Shaping a nanobody to a helical site on a Burkholderiales ATPase

A protein surface that mixes leucines with small polar residues and charged groups poses a chemical problem: a binder has to cover the hydrocarbon without stranding polar atoms away from water or a partner. The largely helical site considered here, on an ATPase with chaperone activity from Burkholderiales, was such a surface. All structures and binding effects described below were inferred by computation, and none was observed in an experiment.

The target, possibly one domain of the protein: MSDDQLTPLPESFLALLGGRPVRGQAAQAELRGRYELCEDLASTLVPSAQALLHDDGLTEEDVLWRCHLGLAQPASGLQPGEAGWVVRRLAELLNWPCPPLDEAA

The starting nanobody: QVQLVESGGALVQPGGSLRLSCAASGFSILFNNIRWYRQAPGKEREWVAGIIMFLGLTKYEDSVKGRFTISRDDARNTVYLQMNSLKPEDTAVYYCAKDSSLTFSGDVEYWGQGTQVTVSS

Predicted structure:
Amino acid sequence: MSDDQLTPLPESFLALLGGRPVRGQAAQAELRGRYELCEDLASTLVPSAQALLHDDGLTEEDVLWRCHLGLAQPASGLQPGEAGWVVRRLAELLNWPCPPLDEAA
Amino acid sequence: QVQLVESGGALVQPGGSLRLSCAASGFSILFNNIRWYRQAPGKEREWVAGIIMFLGLTKYEDSVKGRFTISRDDARNTVYLQMNSLKPEDTAVYYCAKDSSLTFSGDVEYWGQGTQVTVSS
């Protein structure tokens, strides 16, 4: 498997590392696995967020804050910074303004 | 595999209270919806209340608002339905159900076996 078969990881996701290098094939694969998990989670939440906005009277901001609180729980299995990333990505997919929770991750 | 086990159903007088439990195994409740339904004799199963666990968002059928409250214990992978001010009309078999749609309107993936609640005058 060559590196050319994979989409480059987004700079926003790499920023969660705080500039630390990722060395070795196993560590690179794990990083990609974390990214794919977070991207899939954001994508999975899109229809839920739309339904909550349209059917249940929540605001875009309320939905995003609730998602962040839920994902930040230890039971989510997410690593530090990932909850904020997922919510920011969700907002991008929905074309919603994202509140400053991006910085809390 | 996936299991949902309801408990706590009982015979109770009108105005009384009960707490039902829905213990889940084989999956984490965090990324799922847990919903309560009930079925009275001769009637179709009807939705009562639900929680989108991960959002902490609850929704209730109008007839139970203010009387029924969903709560959770994540460490025990369990959801509760606190039922207060019970009426004879609340008599039914109560079922918990789960789905992974993360909306209040998704299709049920699994049903529990049910627990009988009887409110007798």
């Amino acid at each position: 498997m060559s590196d050319d078969q994979l989409t480059p990881l987004p700079e926003s996701f790499l920023a969660l590392l705080g500039g630390r290098p990722v060395r070795g094939q196993a560590a690179q694969a794990e990083l990609r696995g974390r990214y794919e998990l977070c991207e899939d989670l954001a994508s999975t939440l899109v229809p839920s967020a739309q339904a909550l906005l349209h059917d249940d009277g929540l605001t875009e901001e309320d939905v995003l804050w609730r998602c962040h609180l839920g994902l930040a729980q230890p039971a989510s299995g997410l690593q530090p910074g990932e909850a904020g990333w997922v919510v920011r990505r969700l907002a991008e997919l929905l074309n919603w303004p994202c509140p400053p929770l991006d910085e809390a991750a | 595999q996936v299991q949902l086990v309801e408990s706590g159903g009982a015979l109770v007088q009108p105005g009384g209270s009960l707490r039902l439990s829905c213990a889940a195994s084989g999956f984490s409740i965090l990324f799922n919806n847990i919903r309560w339904y009930r079925q009275a004799p001769g009637k179709e199963r009807e939705w009562v209340a639900g929680i989108i666990m991960f959002l902490g968002l609850t929704k209730y059928e109008d007839s139970v608002k203010g009387r029924f409250t969903i709560s959770r214990d994540d460490a025990r992978n369990t959801v509760y339905l606190q039922m207060n001010s019970l009426k004879p009309e609340d008599t039914a078999v109560y079922y918990c159900a789960k789905d992974s749609s993360l909306t209040f309107s998704g299709d049920v993936e699994y049903w529990g076996q049910g627990t009988q609640v009887t409110v007798s005058s």

Residues are numbered sequentially along each chain, not by an antibody scheme. Initially, Leu30 and Phe31 of the binder's CDR1 loop covered target Leu71, Ala75 and Ser76. In CDR2, Phe54, Leu55 and Leu57 lay on a leucine-rich patch, and Lys59 paired with target Asp56. CDR3 made backbone hydrogen bonds to target Ser48. Each mutant was built on, and compared with, the best design so far, called the incumbent.

1. Per the model, Phe104Leu probably impaired recognition of the target. The CDR3 ring had rested against target Asp56, and the mutant could not be placed with confidence. Leucine may have been too small to replace that broad face.

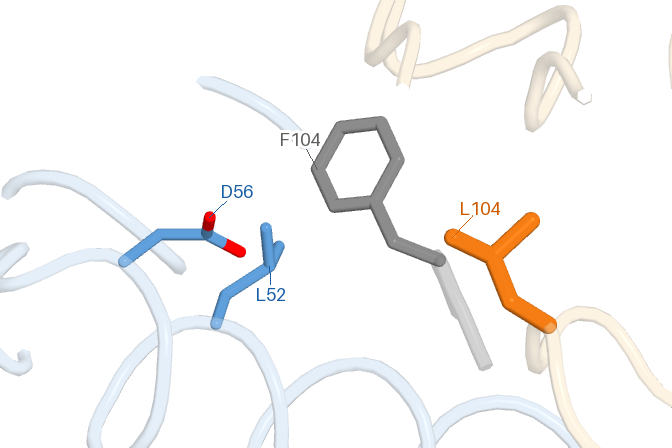
Phe104Leu near target Leu52 and Asp56, with the old side chain gray, the new one orange and target residues blue. Throughout, dashed lines are the polar contacts of just the one model drawn; only those that persist from model to model count as bonds in the text.

2. According to the structural model, Leu30Phe increased binding. Leucine had touched target Ala75 and Ser76; phenylalanine kept both and reached Gln73. The wider coverage apparently outweighed two losses in CDR2, the contact of Leu55 with target Leu52 and the backbone hydrogen bond from Gly56 to target Arg66. This mutant became the incumbent.

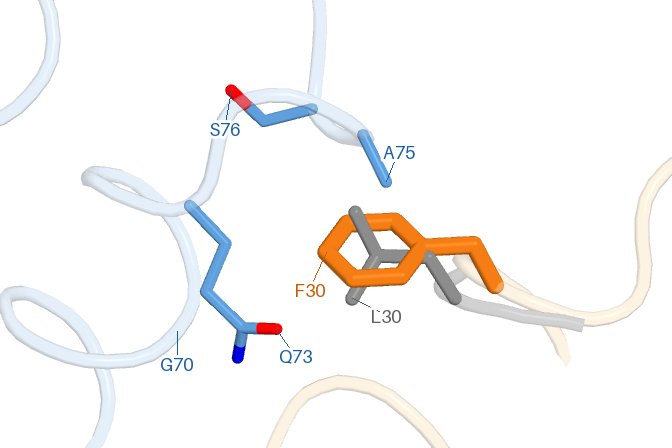
Leu30Phe beside target Gly70, Gln73, Ala75 and Ser76.

3. Against the incumbent, Ile52Val/Leu55Lys was predicted to bind far more weakly. In CDR2, Ile52 had grazed target Leu52, while Leu55 had lain against target Arg66 and Cys67. No reliable arrangement emerged for the mutant. Lysine near arginine could cause repulsion, but the two substitutions were not separated here.

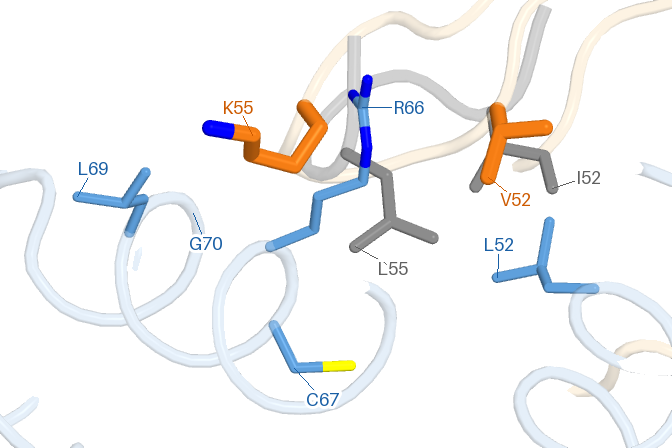
Ile52Val/Leu55Lys laid onto the earlier design's pose, near target Leu52, Arg66 and Cys67.

4. Per the model, Phe30Val probably impaired recognition severely. The ring had spanned target Gln73, Ala75 and Ser76, and with valine the binding geometry was uncertain. A short, branched side chain plausibly could not reach across this patch.

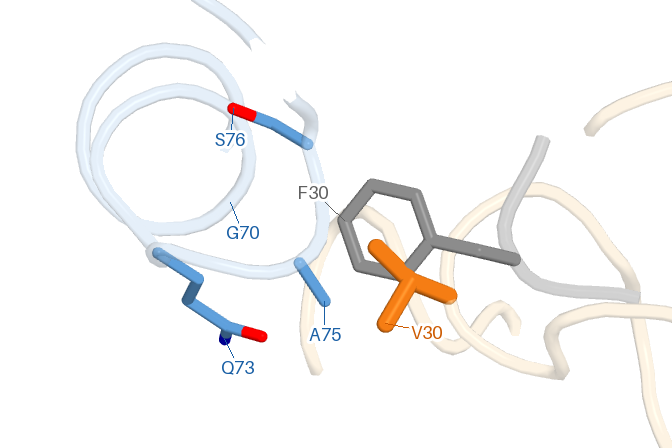
Phe30Val beside target Gly70, Gln73, Ala75 and Ser76.

5. According to the structural model, Lys59Asn decreased binding. Lysine had formed a salt bridge with target Asp56, which the shorter, neutral asparagine cannot reproduce. That was a likely cost in this background, although the mutant gave no dependable structure to check.

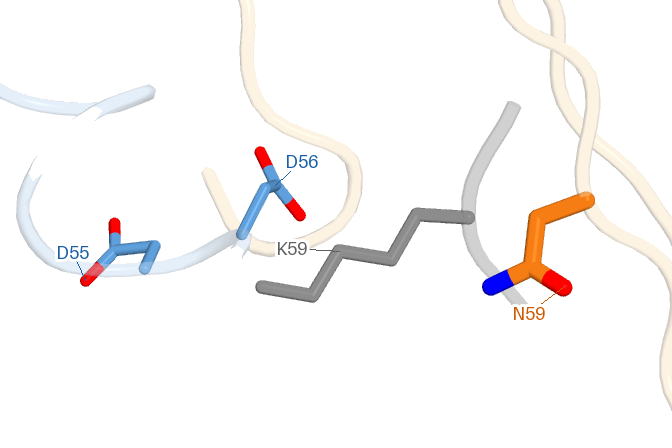
Lys59Asn near target Asp55 and Asp56.

6. Ile52Val alone, set against the incumbent, was predicted to bind more weakly. Isoleucine had only brushed target Leu52, and the mutant's placement was unresolved, so contacts did not explain the loss. The milder penalty than in mutant 3 suggested that Leu55Lys had done additional harm there.

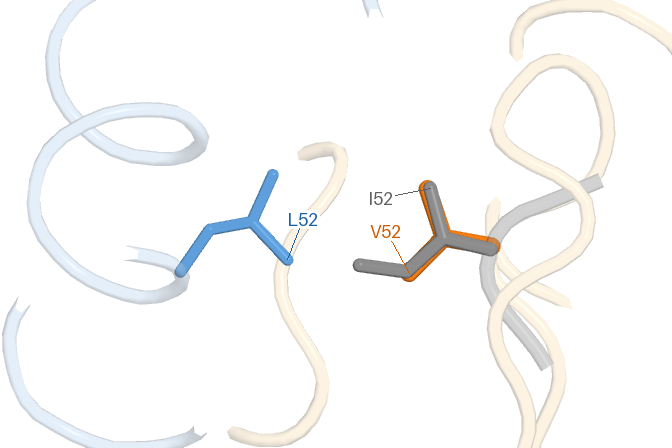
Ile52Val near target Leu52.

7. Per the model, Ser101Tyr probably impaired recognition. The backbone of this CDR3 serine had hydrogen-bonded to target Ser48, and the mutant yielded no trustworthy complex. Tyrosine has the same backbone atoms, but its bulk may have kept them from approaching.

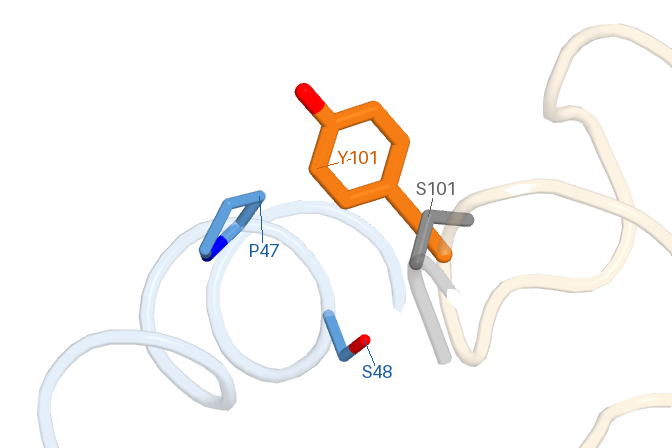
Ser101Tyr near target Pro47 and Ser48.

8. According to the structural model, Phe54Leu increased binding. The CDR2 leucine retained the ring's contacts with target Gly70 and Leu71 but gave up Leu45, while neighboring binder Leu55 regained target Leu52. A smaller hydrophobic group may have let the loop settle more closely. The substitution was carried forward.

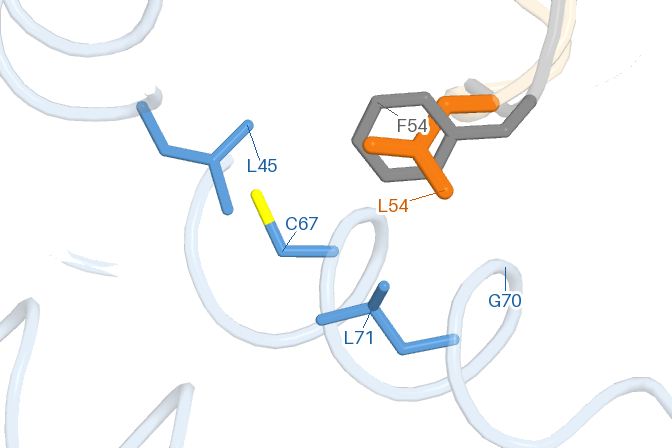
Phe54Leu among target Leu45, Cys67, Gly70 and Leu71.

9. Compared with the incumbent, Phe30His/Phe31Ile was predicted to bind far more weakly. Phe30 had by now covered target Gly70, Gln73, Ala75 and Ser76, and Phe31 had met target Leu71 and Ser76. The mutant could not be reliably positioned. Making one ring more polar and removing the other probably eroded CDR1 packing, though neither change could be blamed individually.

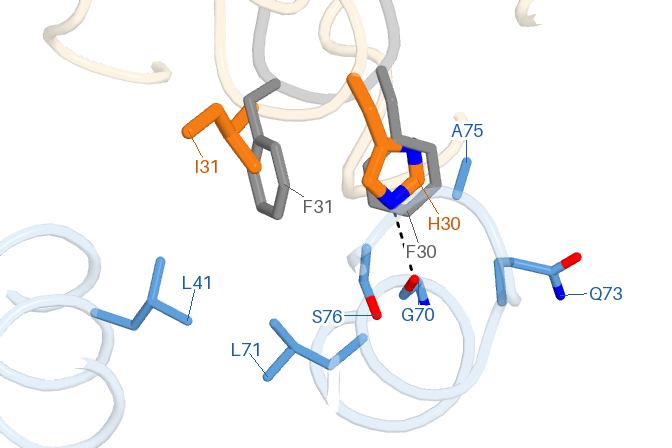
Phe30His/Phe31Ile near target Leu41, Gly70, Leu71, Gln73, Ala75 and Ser76.

10. Per the model, Asp99Ala probably impaired recognition. Neither residue at this CDR3 position touched the target consistently, yet the backbone hydrogen bond from Ser101 to target Ser48 disappeared. The aspartate may have supported the loop's shape from within the binder.

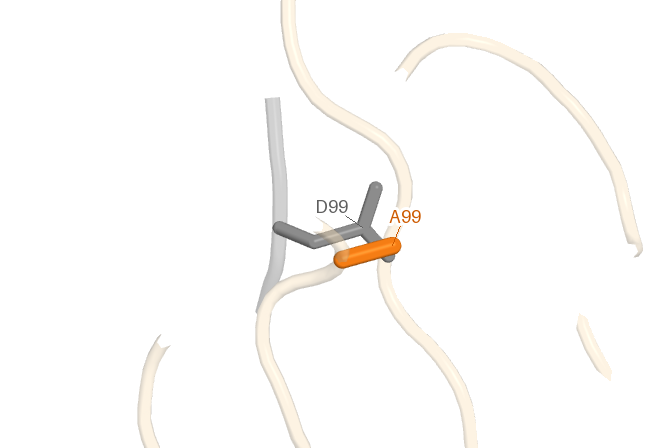
Asp99Ala, with no target residue close enough to be drawn.

11. According to the structural model, Phe30Leu/Asn33Gly greatly decreased binding. Leucine kept target Ala75 and Ser76 but lost Gly70 and Gln73, while binder position 33 had no stable contact before or after. Although Phe31 gained target Leu41, Leu55 stopped packing against target Arg66, and both the Lys59 salt bridge and the Ser101 hydrogen bond vanished. Glycine may have loosened the loops, but its share of these scattered losses was not isolated.

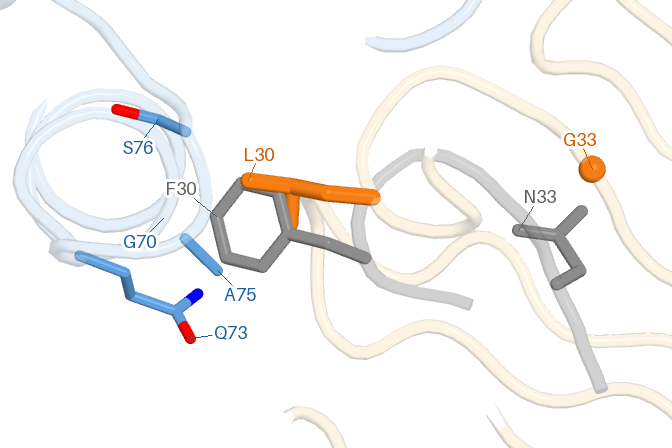
Phe30Leu/Asn33Gly with target Gly70, Gln73, Ala75 and Ser76.

12. Relative to the incumbent, Ile52Met was predicted to bind more weakly. A glancing contact with target Leu52 gave way to one with Ser48, and backbone hydrogen bonds were lost from Leu55 to target Arg66 and from Ser101 to target Ser48. With valine also unfavorable, isoleucine's particular shape seemed to help position the surrounding loops.

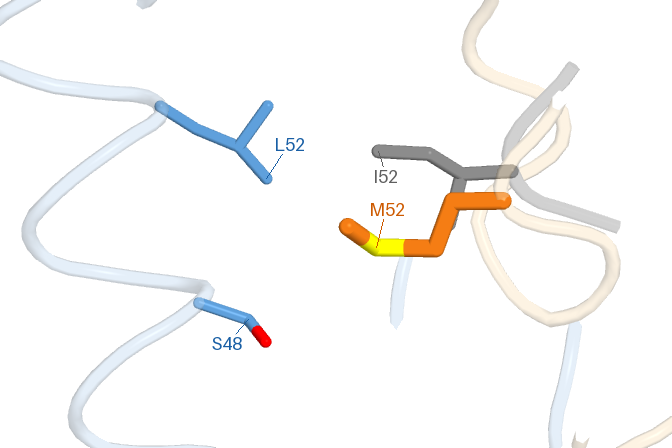
Ile52Met near target Ser48 and Leu52.

13. Per the model, Leu55Glu/Lys59Arg probably impaired recognition severely. Leu55 had nestled against target Leu52, Arg66 and Cys67, and Lys59 had paired with target Asp56; the new contacts could not be determined. Since arginine preserves the positive charge, placing glutamate on a hydrophobic patch was the likelier cause, although it was not tested alone.

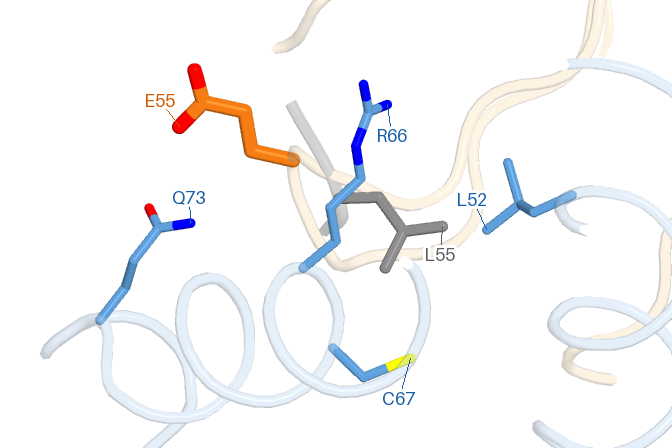
Leu55Glu near target Leu52, Arg66, Cys67 and Gln73.

14. According to the structural model, Leu55Phe increased binding. The ring preserved leucine's packing with target Leu52, Arg66 and Cys67 and added Ser48, while the backbone hydrogen bond to Arg66 held. Binder Leu54 also reached target Leu45. A larger uncharged surface apparently filled this space better, and the mutant became the incumbent.

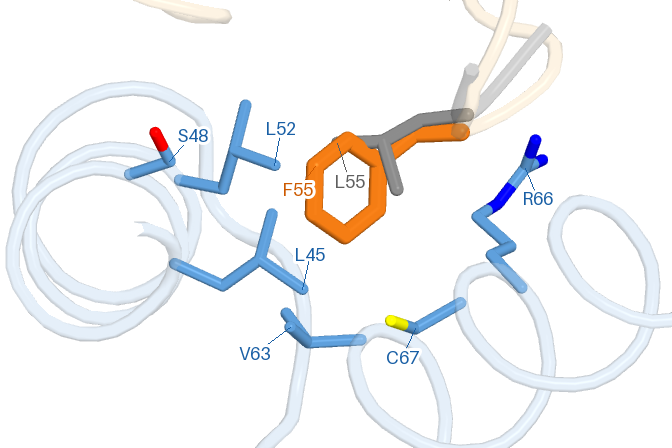
Leu55Phe among target Leu45, Ser48, Leu52, Val63, Arg66 and Cys67.

15. Against the incumbent, Phe31Tyr/Lys59Asn was predicted to bind more tightly. Tyrosine kept target Leu71 and Ser76, added Leu41 and hydrogen-bonded to the Ser76 backbone. Asn59 surrendered the salt bridge and found no lasting partner, while Leu54 exchanged target Leu45 and Gly70 for Cys67. Because Lys59Asn alone had been unfavorable, tyrosine plausibly supplied the gain, though that earlier test had a different background. Both substitutions were carried forward.

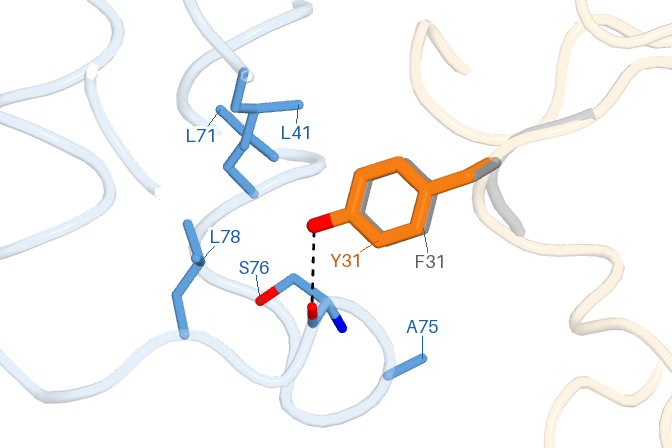
Phe31Tyr among target Leu41, Leu71, Ala75, Ser76 and Leu78.

16. Per the model, Ser101Tyr on this newer incumbent probably impaired recognition severely. Tyrosine leaned on target Pro47 and hydrogen-bonded to its backbone, but the bond to target Ser48 was gone. Leu54 traded target Cys67 for Leu45 and Gly70, and Phe55 gained target Val63. The added contacts apparently could not compensate for disturbing the CDR3 anchor.

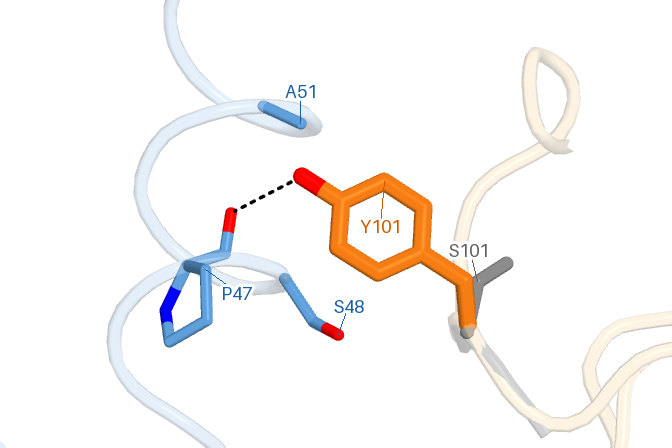
Ser101Tyr near target Pro47, Ser48 and Ala51.

17. According to the structural model, Leu102Met left binding essentially unaffected. The CDR3 leucine had skimmed target Leu45, Ser48 and Leu52, whereas methionine packed against Leu45 and made a backbone hydrogen bond to Ser48. Leu54 again swapped target Cys67 for Leu45 and Gly70. The cost of ordering a flexible side chain may have offset any gain, and the incumbent stayed.

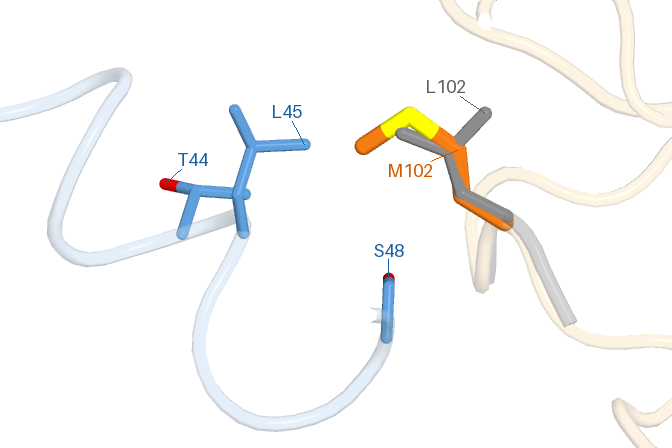
Leu102Met near target Thr44, Leu45 and Ser48.

18. Thr103Ser and the incumbent were predicted to bind about equally. The CDR3 threonine had rested on target Ser48 and Ala51, while serine only grazed these and Leu52. The methyl group therefore seemed to contribute little. Threonine was retained.

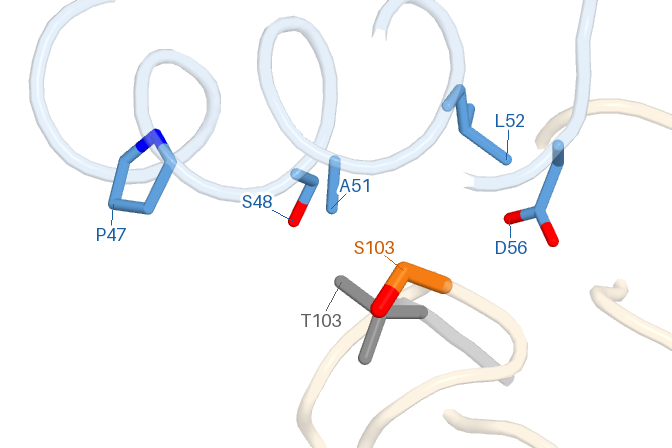
Thr103Ser near target Ser48, Ala51 and Leu52.

The best design overall was mutant 15, which carried Leu30Phe/Phe31Tyr/Phe54Leu/Leu55Phe/Lys59Asn. It had a confidently modelled interface and was predicted to bind far better than the starting nanobody.

Its sequence: QVQLVESGGALVQPGGSLRLSCAASGFSIFYNNIRWYRQAPGKEREWVAGIIMLFGLTNYEDSVKGRFTISRDDARNTVYLQMNSLKPEDTAVYYCAKDSSLTFSGDVEYWGQGTQVTVSS

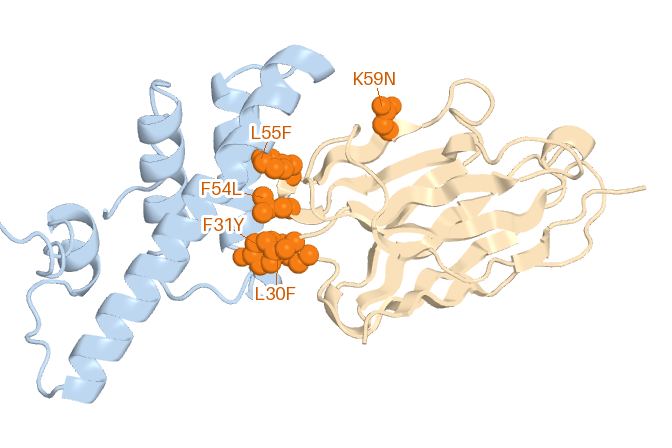
The final complex, with the target pale blue, the binder pale orange and the side chains that differ from the start as orange spheres.

In CDR1, the predictions favored two aromatic side chains: phenylalanine at 30, spread over target Gly70, Leu71, Ala75 and Ser76, and probably tyrosine at 31, which combined packing with a hydrogen bond to the target backbone. In CDR2 they favored hydrophobic groups sized to their places, with leucine at 54 and phenylalanine at 55. Leu57, never varied, covered target Leu52, Leu58 and Arg66. Backbone hydrogen bonds completed the interface, from Phe55 and Gly56 to target Arg66 and from Ser101 to target Ser48.

The predictions also favored keeping binder Ile52, Asp99 and Phe104, despite their lack of firm target contacts in the final complex. Positions 102 and 103 tolerated conservative changes, and the Lys59 salt bridge was given up without net loss only alongside Phe31Tyr. The changes they argued against most were a small side chain at 30, a bulky one at 101 and, on the evidence of double mutants, a charge of either sign at 55.